# Reshaping a minibinder for a TetR family regulator

A tyrosine sits on one of the target's helices, with two arginines in the turns just beyond it. Together they offer a binder an aromatic ring to lean on, a hydroxyl to hydrogen bond with and positive charge to pair with. The target is a TetR family transcriptional regulator C-terminal domain-containing protein from an unclassified Streptomyces.

Target sequence: MWGGDRNEENPRAGRRFAPAYIAPVTAFDRLGNVYRRALYNQAHPEPIALYSVLLCEATSTNHPAHDYFAARYTRVLDTVAAQVRDFQEQGLFRSDLDPEAEAAWFTALWDGLQVHALYADSGAIPEQLLRGLDELVADSVPADRRVRALTASP

The starting design is a minibinder of 87 residues: MPELSEEQFDFLQELLAYILEDSDDGFSEEAEAEVREVLPEVDPDAEELTRAQVFAIVIFLDAQRNGQDLDLEAFLRYYQNPSPFRR

A model of the two together, with the target as the first chain:
């Protein structure tokens, strides 16, 4: 669900996954990967539907995958928080953010939007994620470099 | 011994990209071999696995890669006996 697809070197994955690894050159290249990943996930609802059901069922501490999903959430949150810090260091995200709090918020937003999309055939997930990310962008960032401007013409 | 159909392989690839999104090596021959080693443990007599069974394999492999114990048999039994809320 999170992160860019970096699986281009696998012969079988390369035949089916399509996304090429894109080394982060700027923070906006990483934001573009979020948008493209959201479009990909939106087009492939069956894995998302199964993941969403299992994720919710595994909240029960007696579920055999409870500890797995708990640890997975920690890894996802740590990855997103690191990305927030990286954007702050580049001056792209506001310096007053708490990276861990923003990671938790953004992860919750993405999971929730994916559940909504399973019920409503909506193409709004990428736009809503970008709106969420744009709220984190530093006021000093020029309009032509803000998240919405970067991904308005895919 | 079960084999993955082309459609199941495509589904497995989508799951691997989704679950293992941060692998710099991508979907590798090692990941494919790991999946093939687990297939007989899931249902050695099945001609084709269900999509839920394929998903469980991916979760199990991801758990192993992260040093977590996940009892695959218990996980698969959970799919066979869903909670009352999923009936």
């Amino acid at each position: 669900m999170w992160g860019g697809d970096r699986n281009e070197e696998n012969p079988r994955a390369g035949r089916r996954f399509a996304p090429a690894y894109i080394a982060p050159v700027t923070a906006f290249d990483r934001l573009g990967n979020v948008y493209r990943r959201a479009l990909y996930n939106q087009a492939h609802p069956e894995p998302i539907a199964l993941y969403s059901v299992l994720l919710c069922e595994a909240t029960s501490t007696n579920h055999p995958a409870h500890d797995y999903f708990a640890a997975r959430y920690t890894r996802v949150l740590d990855t997103v928080a690191a990305q927030v810090r990286d954007f702050q260091e580049q001056g792209l995200f506001r310096s007053d953010l708490d990276p861990e709090a923003e990671a938790a918020w953004f992860t919750a937003l993405w999971d929730g939007l994916q559940v909504h999309a399973l019920y409503a055939d909506s193409g709004a997930i990428p736009e809503q994620l970008l709106r969420g990310l744009d709220e984190l962008v530093a006021d000093s960032v020029p309009a032509d470099r803000r998240v919405r401007a970067l991904t308005a013409s895919p | 011994m079960p084999e993955l159909s082309e459609e199941q392989f495509d589904f497995l690839q989508e799951l691997l990209a989704y679950i293992l999104e941060d692998s710099d090596d991508g979907f590798s021959e090692e990941a494919e071999a790991e999946v093939r080693e687990v297939l007989p443990e899931v249902d050695p007599d099945a001609e084709e696995l269900t999509r839920a069974q394929v998903f469980a394999i991916v979760i199990f492999l991801d758990a192993q890669r992260n040093g977590q114990d996940l009892d695959l048999e218990a996980f698969l039994r959970y799919y066979q006996n869903p909670s009352p809320f999923r009936r």

That tyrosine is target Y68, and the arginines are R72 and R75. The binder meets them with helix 3, while helix 1 lies by target P47 and helix 4 by target H63 and P64.

All structures and effects on binding here are computed, reflecting a prediction model's judgment of the interface rather than any measurement. Each trial changes the parent, meaning the best design so far, and is compared with it.

## 1. What does F9→Y + E29→D + A63→L do?

Binder A63, in helix 3, rests against target Y68, while binder F9 and E29 make no lasting contact. The variant is predicted to bind much worse, and the model cannot place it reliably. Leucine may crowd the tyrosine, though the other changes could contribute.

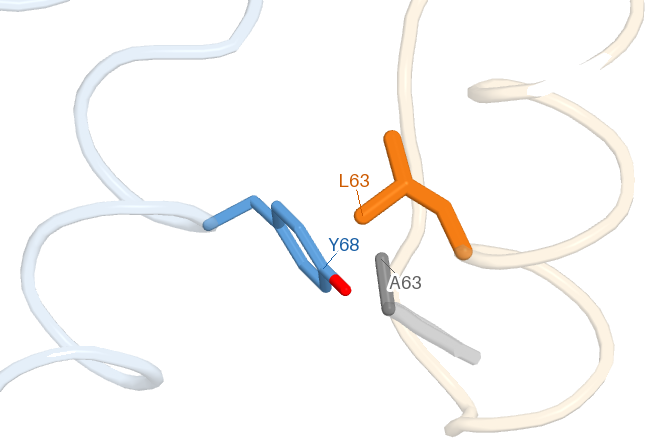
A63→L beside target Y68, with the old side chain in gray, the new one in orange and the target in blue. Each close-up shows one of several predicted models, with close polar atoms joined by dashes; some don't hold up in repeat predictions, and the text doesn't count them.

## 2. How does L20→G + D22→E + A63→K fare?

Binder L20 and D22 lie in a loop with no regular partners, so only A63 touches the target, at Y68. The calculation strongly disfavors this set and finds no dependable binding arrangement. A long lysine may fit poorly where alanine sat, and glycine may loosen the loop.

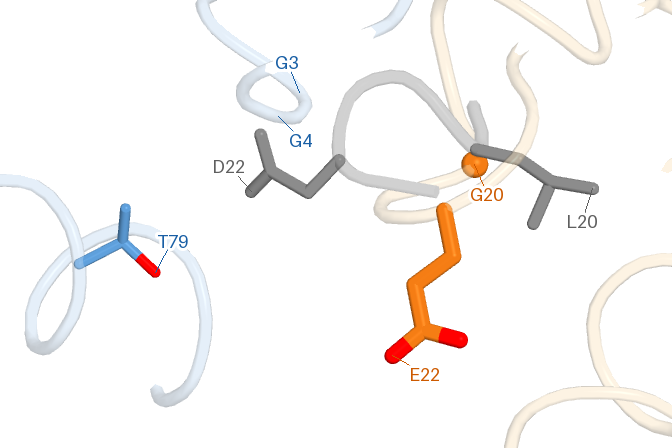
D22→E and L20→G, with target G3, G4 and T79.

## 3. What about A63→E alone?

Here the only change is to the methyl group facing target Y68. Predicted affinity is much lower, and the binder's placement is uncertain. This isolates position 63: a larger, charged side chain seems ill suited to close packing against the ring.

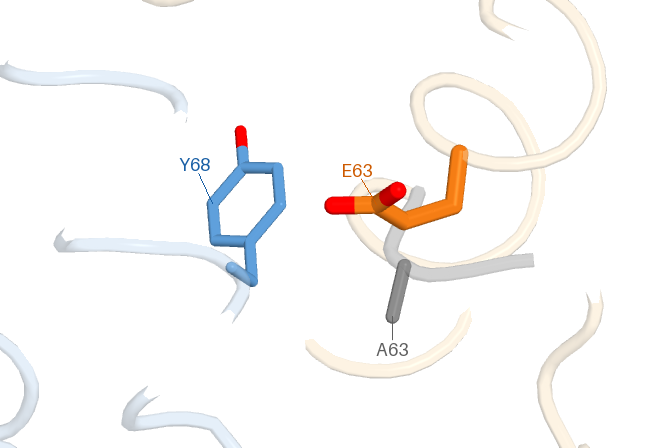
A63→E beside target Y68.

## 4. What comes of L15→F + I59→Y + R86→E?

Binder L15 touches target P47, binder I59 touches target Y68, and binder R86 lies against target V53 while forming a salt bridge with E57. The combination is expected to hurt.

The binder shifts, its F15 adding target L50 and its Y59 adding target L54 and F69, while its E86 holds on to nothing. Binder F55 also loses target Y51. The bigger rings may win their new contacts at the expense of existing packing.

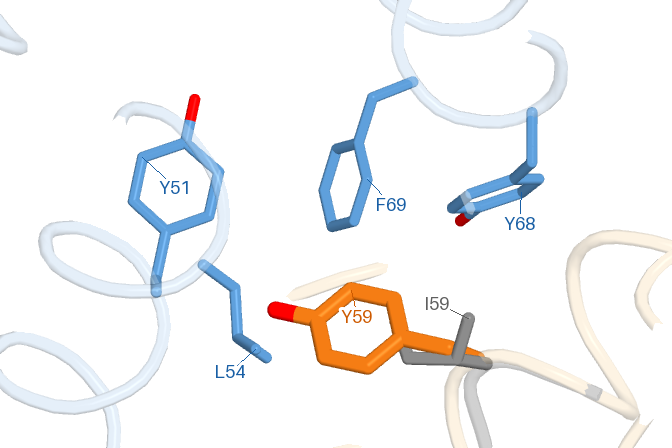
I59→Y among target Y51, L54, Y68 and F69.

## 5. Where does F11→Y + L20→K + D62→E lead?

Binder F11 covers target E46, P47 and L50, and binder L20 is unengaged. In helix 3, D62 hydrogen bonds to target Y68 and pairs with target R72 and R75.

This variant is predicted to bind worse, with no trustworthy complex to inspect. Glutamate keeps the charge but may overreach a site that fits aspartate. The new hydroxyl at position 11 could also be responsible.

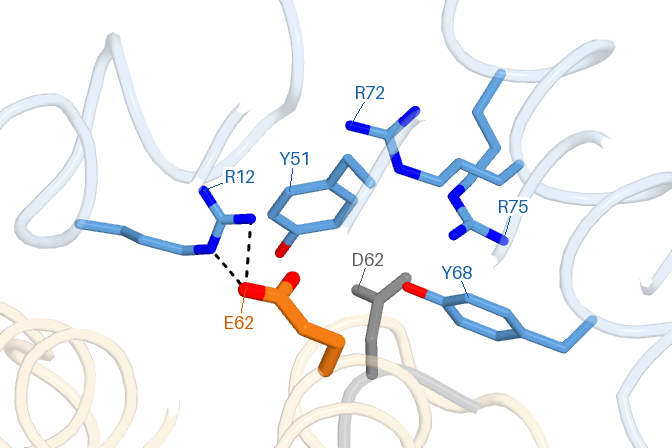
D62→E with target R12, Y51, Y68, R72 and R75.

## 6. What happens with F9→E?

Binder F9, in helix 1, has no consistent contact with the target. Replacing it is expected to help, and the variant becomes the parent.

The binder settles in a shifted position, but E9 finds no stable partner either, so direct contacts do not explain the gain.

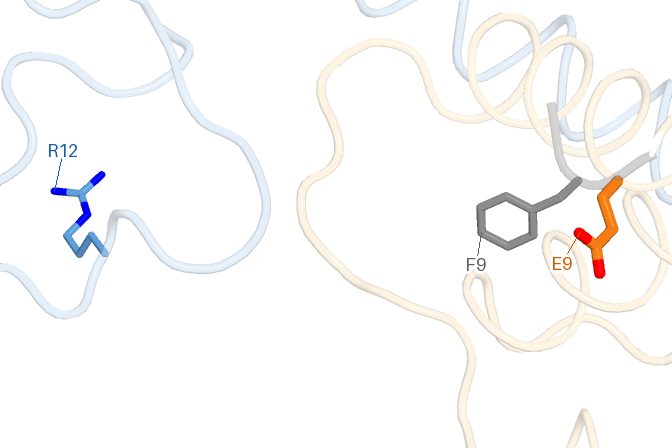
F9→E with target R12.

## 7. How does L15→F + I19→E + Y79→S compare?

Binder L15 sits on target P47. Binder I19 touches target Y51 and hydrogen bonds to R72 through its backbone. In helix 4, Y79 meets target L54 and now hydrogen bonds to target E57 and H63. Predicted affinity is lower after the changes.

Binder E19 gains a salt bridge to target R72, but F15 only grazes target Y51, S79 disengages, and the binder moves. The new charge pair probably cannot repay the lost packing and hydrogen bonds.

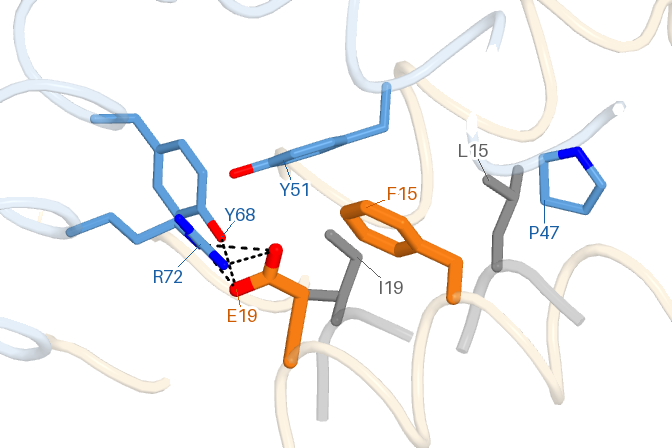
I19→E and L15→F with target P47, Y51, Y68 and R72.

## 8. What does Y18→I + F27→E + L70→I do?

Binder Y18, in helix 1, lies among target N41, I48 and Y51 and hydrogen bonds to Q114. Binder L70 touches target A65 and Y68, and binder F27 has no regular partner. The calculation favors this set, and all three changes carry forward.

Binder I18 nestles against target Y40, P47 and I48, keeping a backbone hydrogen bond to R37. Positions 27 and 70 gain no new partners, while binder R86 adds target L50. A compact, branched side chain may suit the largely nonpolar patch around position 18, though that change is not tested alone.

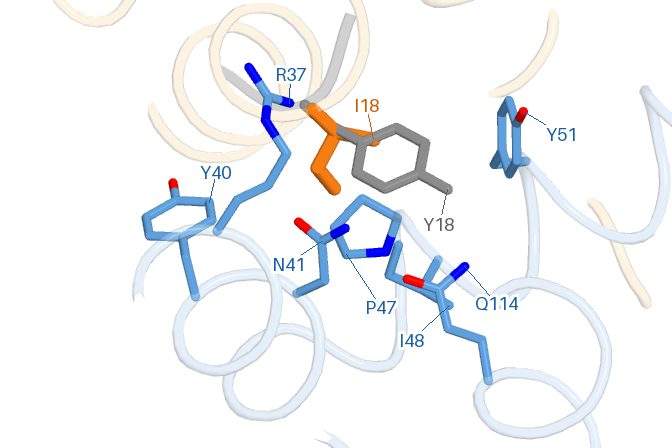
Y18→I among target R37, Y40, N41, P47, I48, Y51 and Q114.

## 9. What follows from L20→M + R86→E?

Binder L20 brushes target R37, while binder R86 lies on target L50 and L54 and pairs with E57. Predicted affinity is about the same, so the parent stays.

Neither new residue keeps a contact, and binder I18 loses its backbone bond to target R37. The salt bridge from the binder's tail appears dispensable, perhaps because water competes well for such charges.

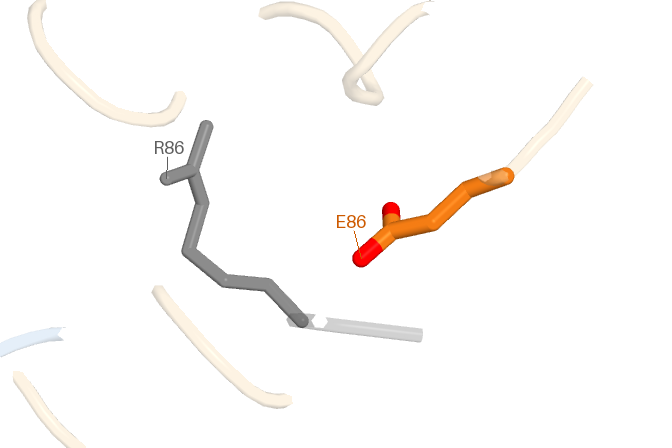
R86→E, with the old binder laid onto the new pose and no target residue near enough to draw.

## 10. What about E21→D?

Binder E21, a loop residue, only skims target R37, R72 and V76. Shortening it leaves predicted binding essentially unchanged, and the change is not kept.

Binder D21 forms a salt bridge with target R37, while binder R86 slips off target L50. An extra charge pair on a loop may be worth little.

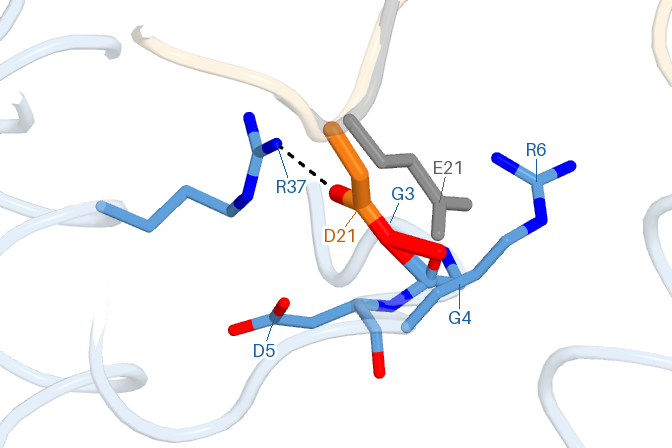
E21→D with target G3, G4, D5, R6 and R37, the old binder laid onto the new pose.

## 11. How does I18→Y + F55→D + D62→E fare?

Binder I18 touches target Y40, P47 and I48. In helix 3, F55 covers target L50, Y51 and L54, and D62 engages target Y68, R72 and R75. The variant is predicted to bind much worse and has no convincing docked position.

Tyrosine at 18 was compatible with a bound model earlier, so suspicion falls on helix 3. Aspartate at 55 would press a charge onto a greasy surface, and D62→E again appears in a design the model cannot place.

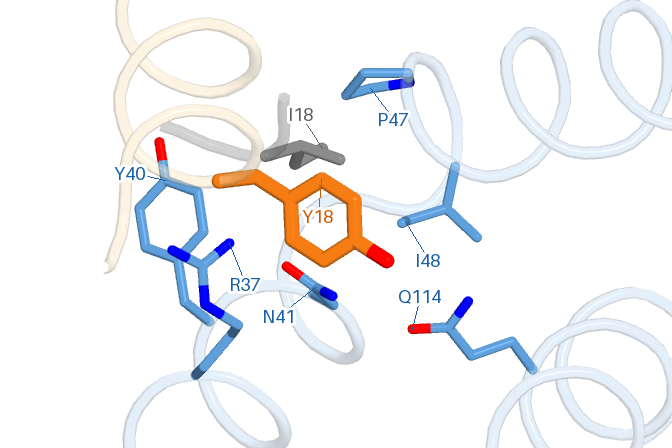
I18→Y with target R37, Y40, N41, P47, I48 and Q114, the variant laid onto the parent's pose.

## 12. What comes of E14→Y + F75→S?

Binder E14 lies against target H44 and P47, and binder F75, in helix 4, spans target H63, P64 and A65. The pair is expected to hurt badly.

Binder Y14 adds target Y40 and a hydrogen bond to H44, but S75 retains only target P64, and binder L15 and I70 each lose packing. Removing the phenyl ring from the target's loop is a plausible cause, though the new tyrosine may also disturb helix 1.

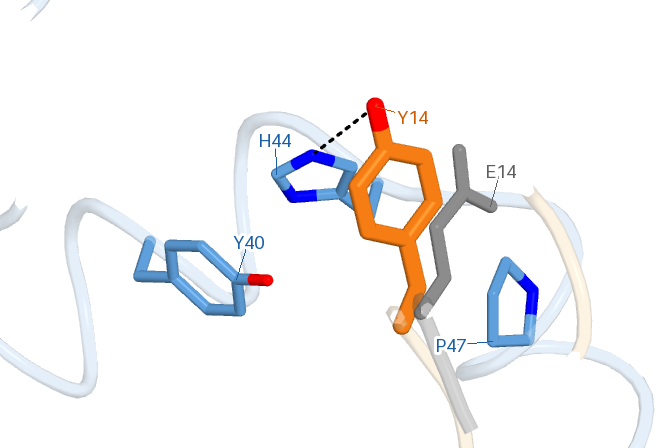
E14→Y with target Y40, H44 and P47.

## 13. Where does D62→Q + A63→I lead?

Both binder residues touch target Y68, and D62 also hydrogen bonds to it and pairs with target R72 and R75. The calculation disfavors the result.

Binder Q62 still meets the ring but loses the hydrogen bond and salt bridges. Binder I63 adds target A65, while binder I59 comes off target Y68. Losing the negative charge likely matters, and the added bulk may displace neighbors.

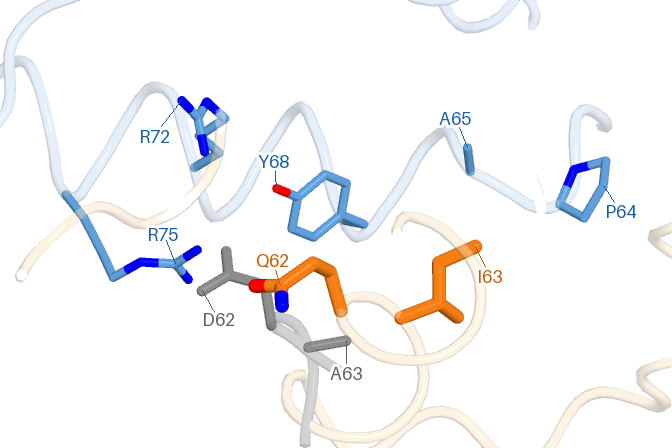
D62→Q and A63→I with target P64, A65, Y68, R72 and R75.

## 14. What happens with F75→Y?

This adds a hydroxyl to the binder ring that spans target H63, P64 and A65. Predicted affinity is lower.

The tyrosine keeps those partners, although binder F85 and R86 lose target V53 and L50, respectively. The local contacts offer no explanation, but a polar tip may be costly to tuck into this spot.

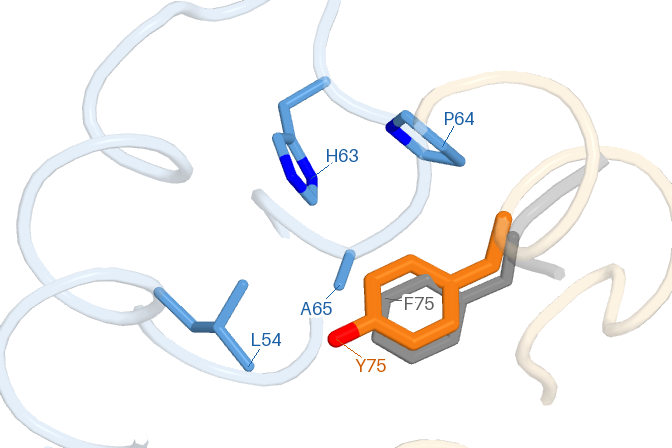
F75→Y with target L54, H63, P64 and A65.

## 15. How does I70→F + F75→T + Y79→H compare?

Binder I70 touches target A65 and Y68, and binder F75 covers the target loop from H63 to A65. Binder Y79 meets target L54 and hydrogen bonds to E57 and H63. The variant is predicted to bind worse.

Binder F70 keeps the same partners, but T75 hardly reaches the loop and H79 retains only target L54. Helix 4 probably loses its grip, consistent with a preference for phenylalanine at 75.

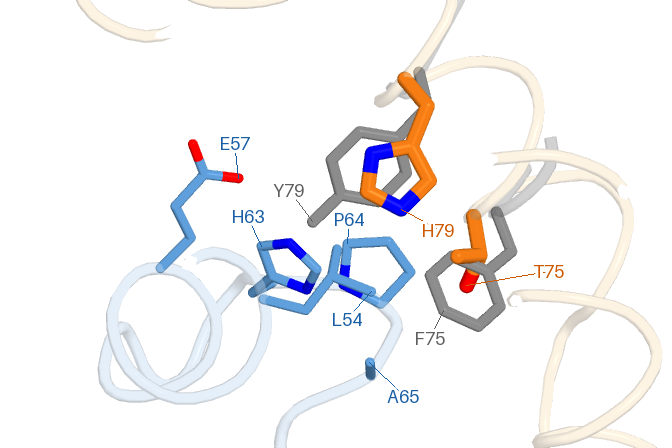
Y79→H and F75→T with target L54, E57, H63, P64 and A65.

## 16. What does L15→S + L20→M + Y78→Q do?

Binder L15 rests on target P47, binder L20 brushes target R37, and binder Y78 lies over target H63 and P64. The set is expected to help, and it becomes the parent.

The changed residues all touch less: S15 and Q78 graze the old partners, and M20 has none. Elsewhere, binder F55 gains target P47, I70 gains target P64, and F75 gains target L54. Trimming side chains may let these hydrophobic neighbors settle closer, but no single change can take the credit.

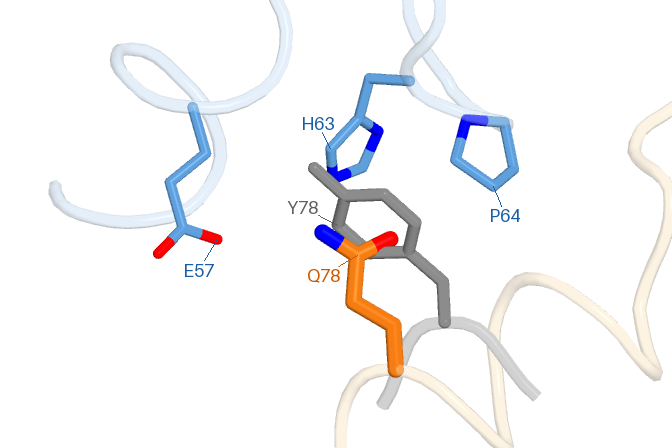
Y78→Q with target E57, H63 and P64.

## 17. What follows from I70→L + Q78→R?

Binder I70 contacts target P64, A65 and Y68, while binder Q78 just reaches target H63 and P64. Predicted affinity is higher, and both changes are kept.

Binder R78 now lies firmly against target H63 and P64. Binder L70 keeps only target A65, and binder Q68 picks up target A71. Arginine's long, flexible chain may cover the loop without a rigid ring, although the leucine could contribute too.

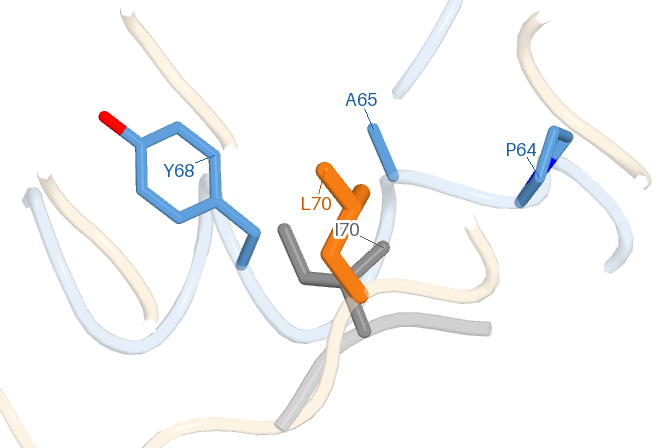
I70→L with target P64, A65 and Y68, the old binder laid onto the new pose.

## 18. What about E21→K + F85→I?

Binder E21 touches target G3, and binder F85, in the tail, lies on target L50 and V53. The calculation disfavors the pair, so the parent stands.

Binder K21 only skims target R37, and I85 loses hold of the target. Isoleucine may lack the ring's reach, and lysine brings a positive charge near an arginine.

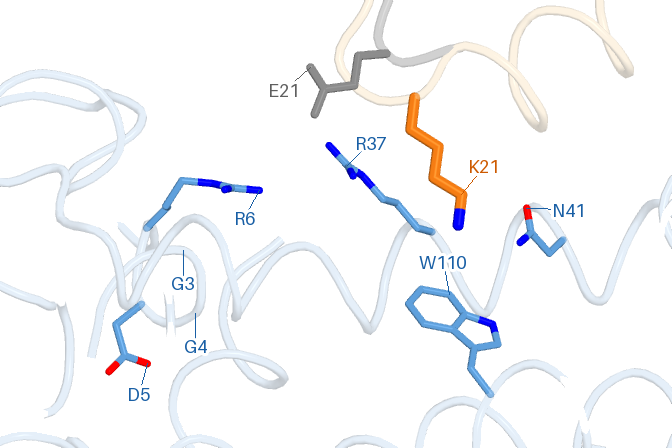
E21→K with target G3, G4, D5, R6, R37, N41 and W110.

## What this target wants from a binder

The best design comes from trial 17 and is predicted to bind far better than the start, with a confidently modelled interface. It carries F9→E + L15→S + Y18→I + L20→M + F27→E + Y78→R, position 70 having returned to leucine.

Final sequence: MPELSEEQEDFLQESLAIIMEDSDDGESEEAEAEVREVLPEVDPDAEELTRAQVFAIVIFLDAQRNGQDLDLEAFLRRYQNPSPFRR

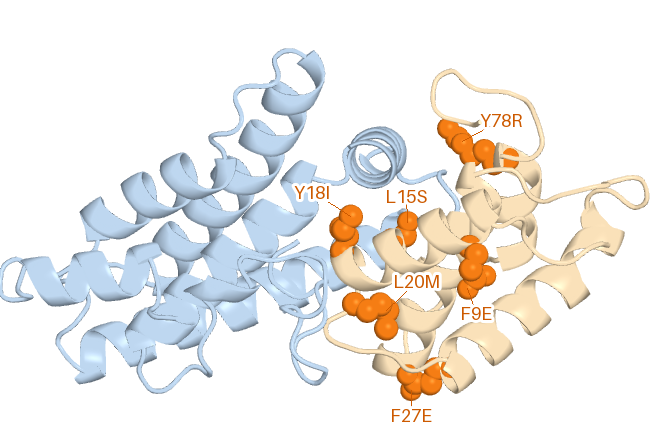
The final complex, with the target in pale blue, the binder in pale orange and side chains that differ from the start as orange spheres.

The predictions favor a hydrophobic face over target P47, I48, L50, Y51 and L54, supplied by binder F11, I18, I19 and F55, with F85 alongside. At target Y68, R72 and R75, they favor a short acid at binder position 62 and a small alanine at 63. Around target H63 and P64, the preferred binder has phenylalanine at 75, a hydrogen-bonding tyrosine at 79 and arginine at 78. Glutamate is favored over phenylalanine at binder position 9, and serine suffices at 15.

The clearest things to avoid are glutamate at binder position 63 and tyrosine at 75, each disfavored alone. Combined changes also argue against bulk at 63, charge at 55, replacing D62, and shrinking F75 or Y79. Salt bridges from binder loop positions 21 and 86 appear to add little predicted affinity, so the calculations favor keeping the helices well seated over collecting charge pairs at the edges.